# Substitutions in a nanobody against a Treponema adenylyltransferase

The starting design was a 122-residue nanobody, modelled with its three binding loops (CDRs) against a loop-rich surface of the probable nicotinate-nucleotide adenylyltransferase from Treponema sp. All structures and binding changes here were computed, and none was tested by experiment.

Target: MKIAVLGGSFNPIHIGHLALADEVCSVLHYDKLLFIPTYKPPHKEMADSVSAQQRLEMVNLACMEDGRFEVESCEIDRGGLSYTYDTILHLQEKYSGVLEGKIGLVMGDDLLPGFHLWNHASDIASMCQLILAKRPFKKEKGSHANKDKGDYGKVAYATTDLDGNTLYDVNKDPLFKDALSIQNPELMVSSTEIRRRVAEGKPFKYLVPPSVFRYINERAIYGSNCINK

Starting nanobody: QLQLVESGGGLVQAGGSLRLSCTASGFDYAAGWFRQGPGKEREFVASISGDGSSTYYADSVKGRFTISRDNAKNTLYLQMNSLKSEDTAVYYCATPDGEGGNVLIASGMDYWGKGTRVTVSS

Numbering runs sequentially along each chain and follows no antibody scheme. In CDR1, D28 and Y29 lay against target L81 and Y83 and made hydrogen bonds to that loop. In CDR2, S49 rested on target L117 and D51 on target N119.

In CDR3, D97 formed a salt bridge with target K40. Binder E99 lay against target Y83 and W118, hydrogen bonding to the T84 side chain and the backbone of T84 and N119. Binder N102 touched target P113 and hydrogen bonded to T159, while binder V103 met target L117.

## Step 1: S49->M and N102->L

With S49->M and N102->L, the design ranked lower than the start. Leucine cannot make asparagine's hydrogen bond to target T159, and methionine may have crowded target L117. The variant could not be placed reliably, so both explanations are inferences.

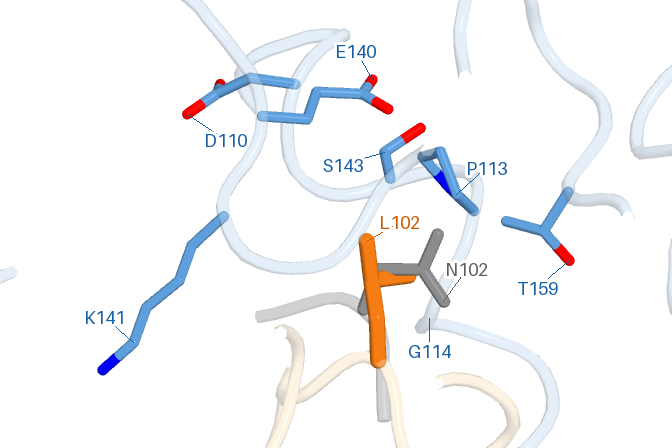
N102->L near target P113 and T159, with the old side chain gray, the new one orange and target residues blue. Throughout, dashed lines are the polar contacts of just the one model drawn; only those that persist from model to model count as bonds in the text.

## Step 2: D51->W and E99->I

D51->W together with E99->I lowered predicted affinity. Isoleucine lacks the carboxylate that glutamate offered target T84, and tryptophan needs much more room than aspartate did beside target N119. No dependable pose emerged to show which mattered.

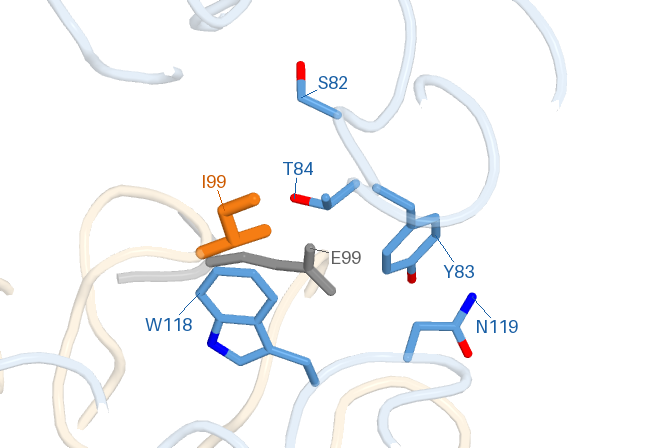
E99->I laid onto the earlier pose, near target Y83, T84 and W118.

## Step 3: D51->H and E99->S

The variant carrying D51->H and E99->S was predicted to bind worse. Its placement was uncertain. Serine is polar but probably too short to reach target T84, and histidine may have fitted poorly against target N119.

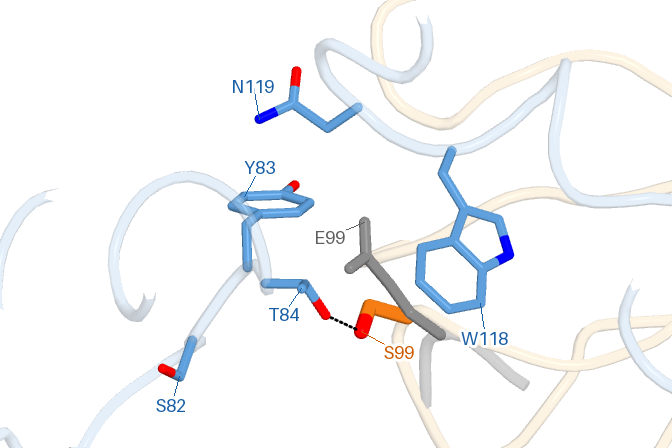
E99->S beside target T84, W118 and N119.

## Step 4: E99->M and N102->T

Combining E99->M with N102->T proved inferior by the score. Methionine has roughly glutamate's reach but bonds poorly to polar groups such as those of target T84. Threonine may have fallen short of target T159, though no clear pose supported either idea.

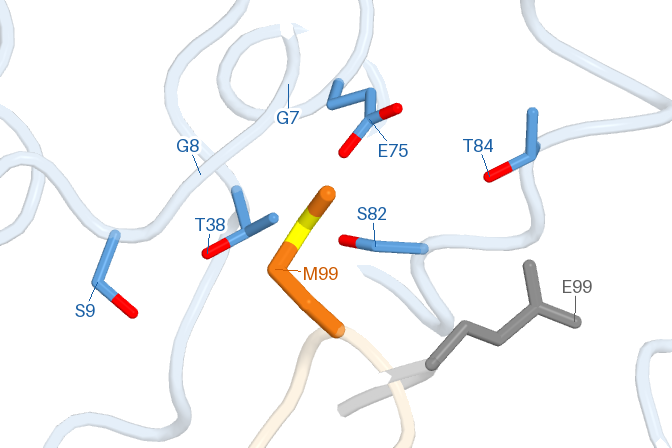
E99->M overlaid on the earlier pose, near target S82 and T84.

## Step 5: S54->M and S107->E

S54->M in CDR2 and S107->E in CDR3 ranked higher, giving a new best design so far. Local contacts did not explain this. Residue 54 only grazed target H116 and L117 in either form, and residue 107 had no consistent partner.

Elsewhere, binder E41 gained contact with target L162, and binder F44 and Y56 with target L167, suggesting that the nanobody sat a little differently. Both substitutions were carried forward.

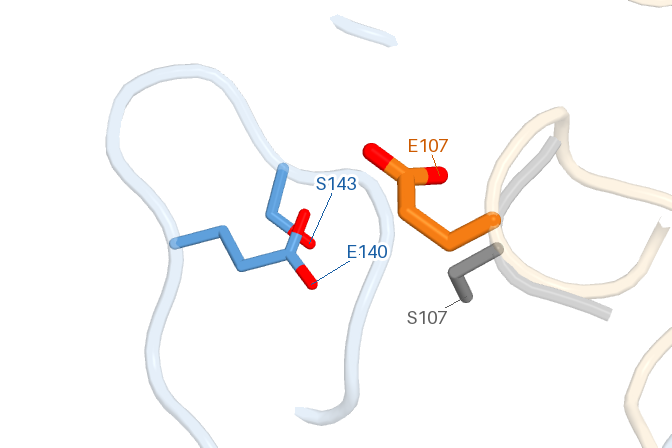
S107->E with target E140 and S143.

## Step 6: S47->I and S49->I

After S47->I and S49->I, predicted affinity was far lower than for the best design so far. Binder S49 had rested on target L117, with S47 at the edge of contact. A neighbouring leucine might seem to invite hydrophobic partners, but two branched side chains probably needed too much space, and no reliable pose remained.

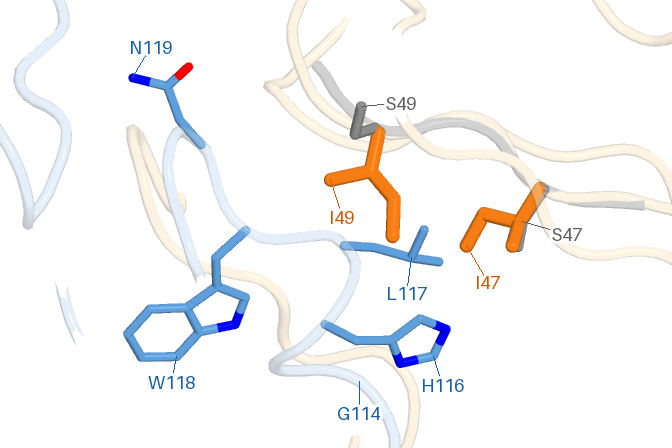
S47->I and S49->I laid onto the earlier pose, near target H116 and L117.

## Step 7: G50->W and D97->F

The pair G50->W and D97->F ranked far lower. Binder G50 had only brushed target L117, and D97 target K44, so little direct contact was at stake. The variant's position was unresolved, but the large rings may have clashed, or CDR2 may have needed glycine's backbone freedom.

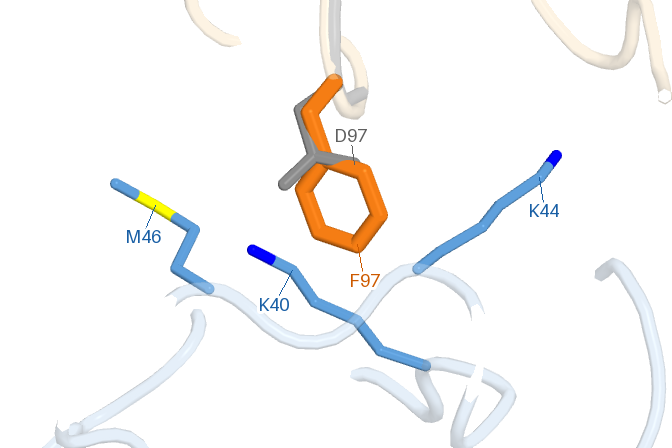
D97->F overlaid on the earlier pose, beside target K40, K44 and M46.

## Step 8: G101->Y and I105->V

With G101->Y and I105->V in CDR3, the nanobody was predicted to bind worse. Tyrosine skimmed target L111 as well as G114, and residue 105 stayed marginally in touch with target T159. These faint contacts explained little, although losing glycine may have strained the loop.

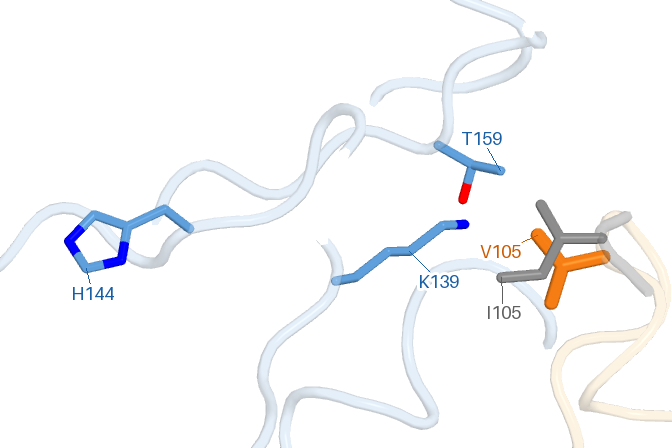
I105->V near target K139, H144 and T159.

## Step 9: S47->K and Y56->W

S47->K plus Y56->W was markedly inferior by the score. Binder Y56 had nestled against target H116, L167 and Y168 and hydrogen bonded to the L167 backbone. Tryptophan is larger and lacks tyrosine's hydroxyl, while lysine would bring a charge near hydrophobic target L117. Either could explain why the variant found no settled position.

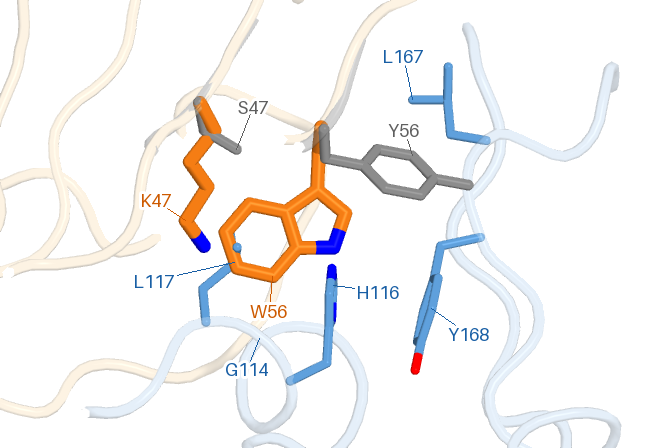
Y56->W and S47->K laid onto the earlier pose, with target H116, L117, L167 and Y168.

## Step 10: D28->E and E99->D

Predicted affinity was much lower with D28->E and E99->D. Both kept their charge but changed length. Binder D28 had formed a salt bridge with target K44, and E99 had reached target T84. The new pose was uncertain, but charge alone appeared insufficient.

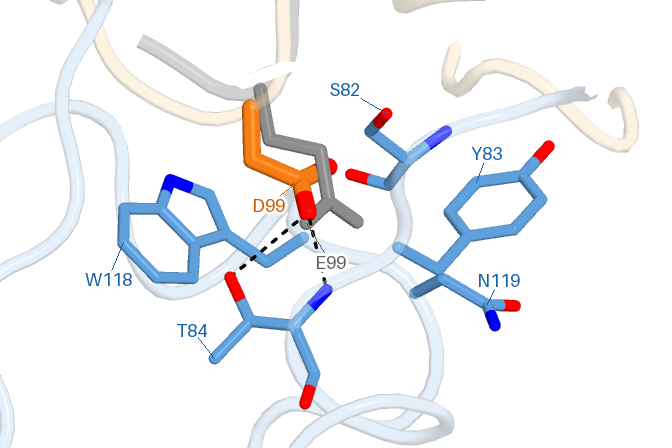
E99->D near target Y83, T84 and W118.

## Step 11: E99->D and G101->K

Paired with G101->K, E99->D ranked lower. Here the contacts could be read. Aspartate kept the hydrogen bond to the target T84 backbone and still touched W118, but lost the Y83 contact and the bonds to the T84 side chain and W118. Lysine only grazed target W118. This suggests that glutamate's extra carbon supplied useful reach, though the two effects were not separated.

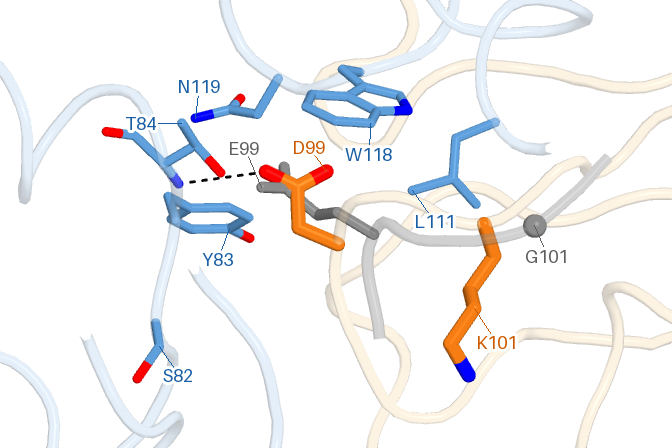
E99->D and G101->K among target T84, L111 and W118.

## Step 12: Y29->R and E99->R

A design with Y29->R and E99->R was predicted to bind far worse. It gave up the aromatic ring lying on target L81 and Y83, and replaced the hydrogen bond acceptor facing target T84 with a long, positive donor. Both plausibly contributed, and no trustworthy pose resulted.

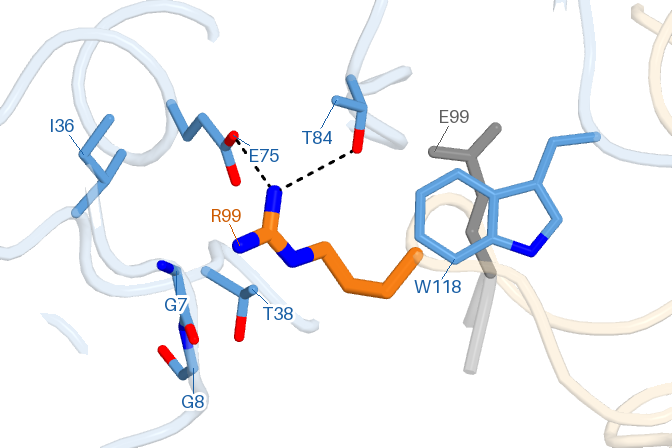
E99->R with target E75, T84 and W118.

## Step 13: Y29->L and E107->D

Y29->L and E107->D ranked far lower. Binder E107 had no stable partner, so suspicion falls on position 29, where leucine cannot reproduce a flat ring against target L81 and Y83. Without a clear pose or a single substitution, that remains an inference.

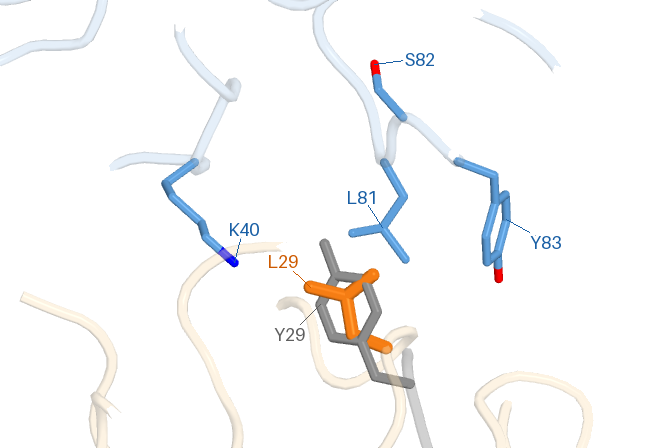
Y29->L beside target L81, S82 and Y83.

## Step 14: M54->S and V103->A

M54->S with V103->A was superior by the score and became the best design so far. The restored serine brushed target H116 and L117 just as methionine had. Alanine touched target L117 less than valine did, so these contacts did not explain the gain. Smaller side chains may have let the neighbouring residues settle more comfortably.

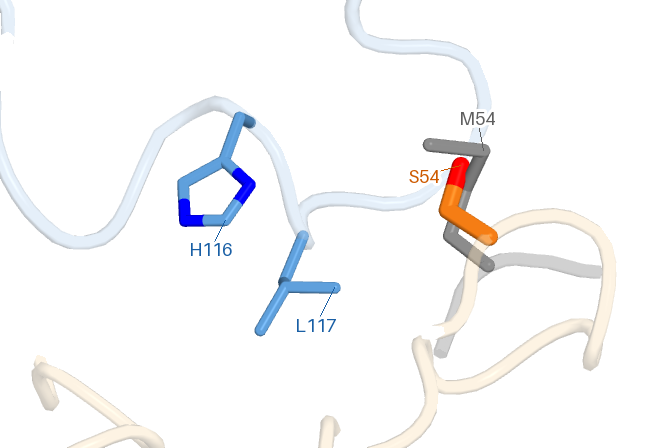
M54->S near target H116 and L117.

## Step 15: G50->A and L104->I

G50->A and L104->I gave much lower predicted affinity. Isoleucine kept leucine's contacts with target T159 and Y168 and added P113. Alanine, however, lost the backbone hydrogen bond that G50 had made to target N119.

Binder D51 also lost its backbone bond to target N119, binder N102 its bond to target T159, and binder F44 its contact with target L167. Although binder Y29 gained target L81, the added packing apparently could not offset these losses.

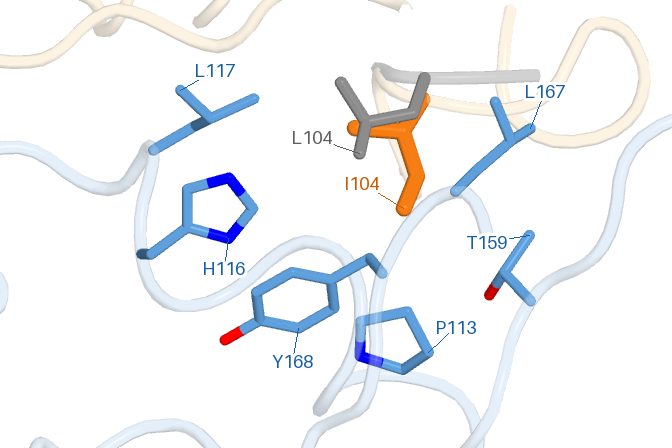
L104->I among target P113, T159 and Y168.

## Step 16: S49->M and I105->K

The combination of S49->M and I105->K was far inferior by the score. As with the earlier enlargements of S49, the variant could not be placed reliably, consistent with tight space at target L117. Binder I105 had rested on target S143, in a lysine-rich stretch that might repel another lysine.

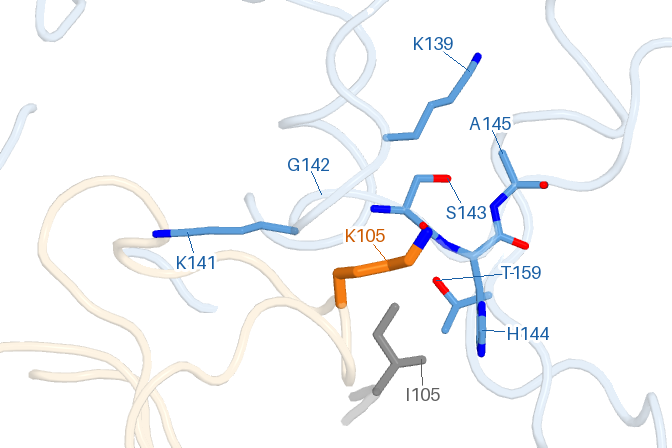
I105->K overlaid on the earlier pose, near target K139, K141 and S143.

## Step 17: D28->T and I105->V

With D28->T and I105->V, the design was predicted to bind better, and both were kept. Threonine gave up the salt bridge to target K44, retained the L81 contact and the backbone bond to Y83, and added packing against Y83. Binder Y29 gained contact with target L81 and a bond to the S82 backbone, while binder D97 lost its salt bridge to target K40.

Valine only skimmed target T159 and had also appeared in the lower-ranked step 8. A closer CDR1 fit is therefore a plausible explanation, though neither substitution was tested alone.

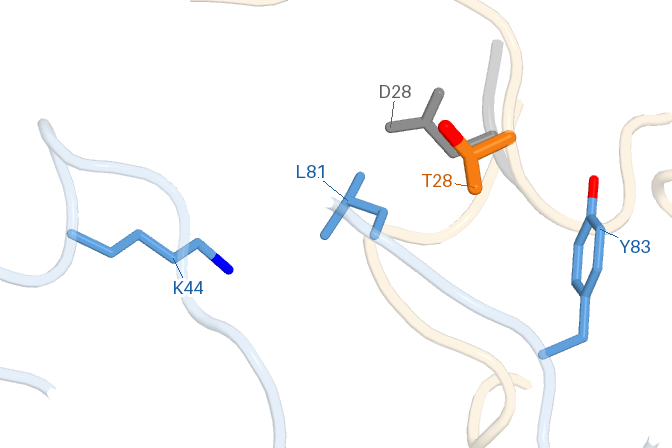
D28->T beside target K44, L81 and Y83.

## The final design

The design from step 17 was the best overall and ranked far higher than the start. It differed by D28->T, V103->A, I105->V and S107->E, and its interface was predicted with confidence.

Final nanobody: QLQLVESGGGLVQAGGSLRLSCTASGFTYAAGWFRQGPGKEREFVASISGDGSSTYYADSVKGRFTISRDNAKNTLYLQMNSLKSEDTAVYYCATPDGEGGNALVAEGMDYWGKGTRVTVSS

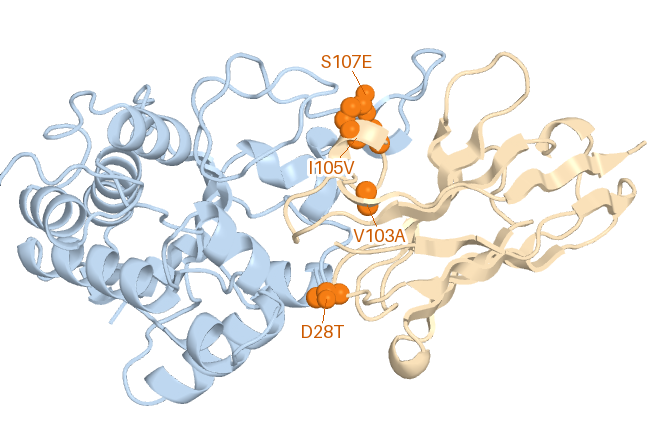
The final complex, with the target pale blue, the binder pale orange and side chains that differ from the start as orange spheres.

## What this target wants from a binder

The predictions favor glutamate at binder position 99, long enough to lie along target Y83 and W118 and hydrogen bond to T84. Every variant replacing it ranked lower. They also favor tyrosine at 29, against target L81 and Y83, and at 56, against target H116, L167 and Y168, where binder F44 and L104 added hydrophobic packing.

Around these, compact side chains were preferred. Binder S49, G50 and D51 fitted along target L117, N119 and H120, with threonine at binder position 28 and alanine at 103 also suiting the surface. Binder N102 supplied a hydrogen bond to target T159, and binder D97 a negative charge for target K44.

Because substitutions came in pairs, rules for single positions remain tentative. Taken together, the predictions argue against bulk at binder positions 47 and 49 to 51, against replacing the glycines at 50 and 101, and against trading well-placed hydrogen bonds for more hydrophobic contact.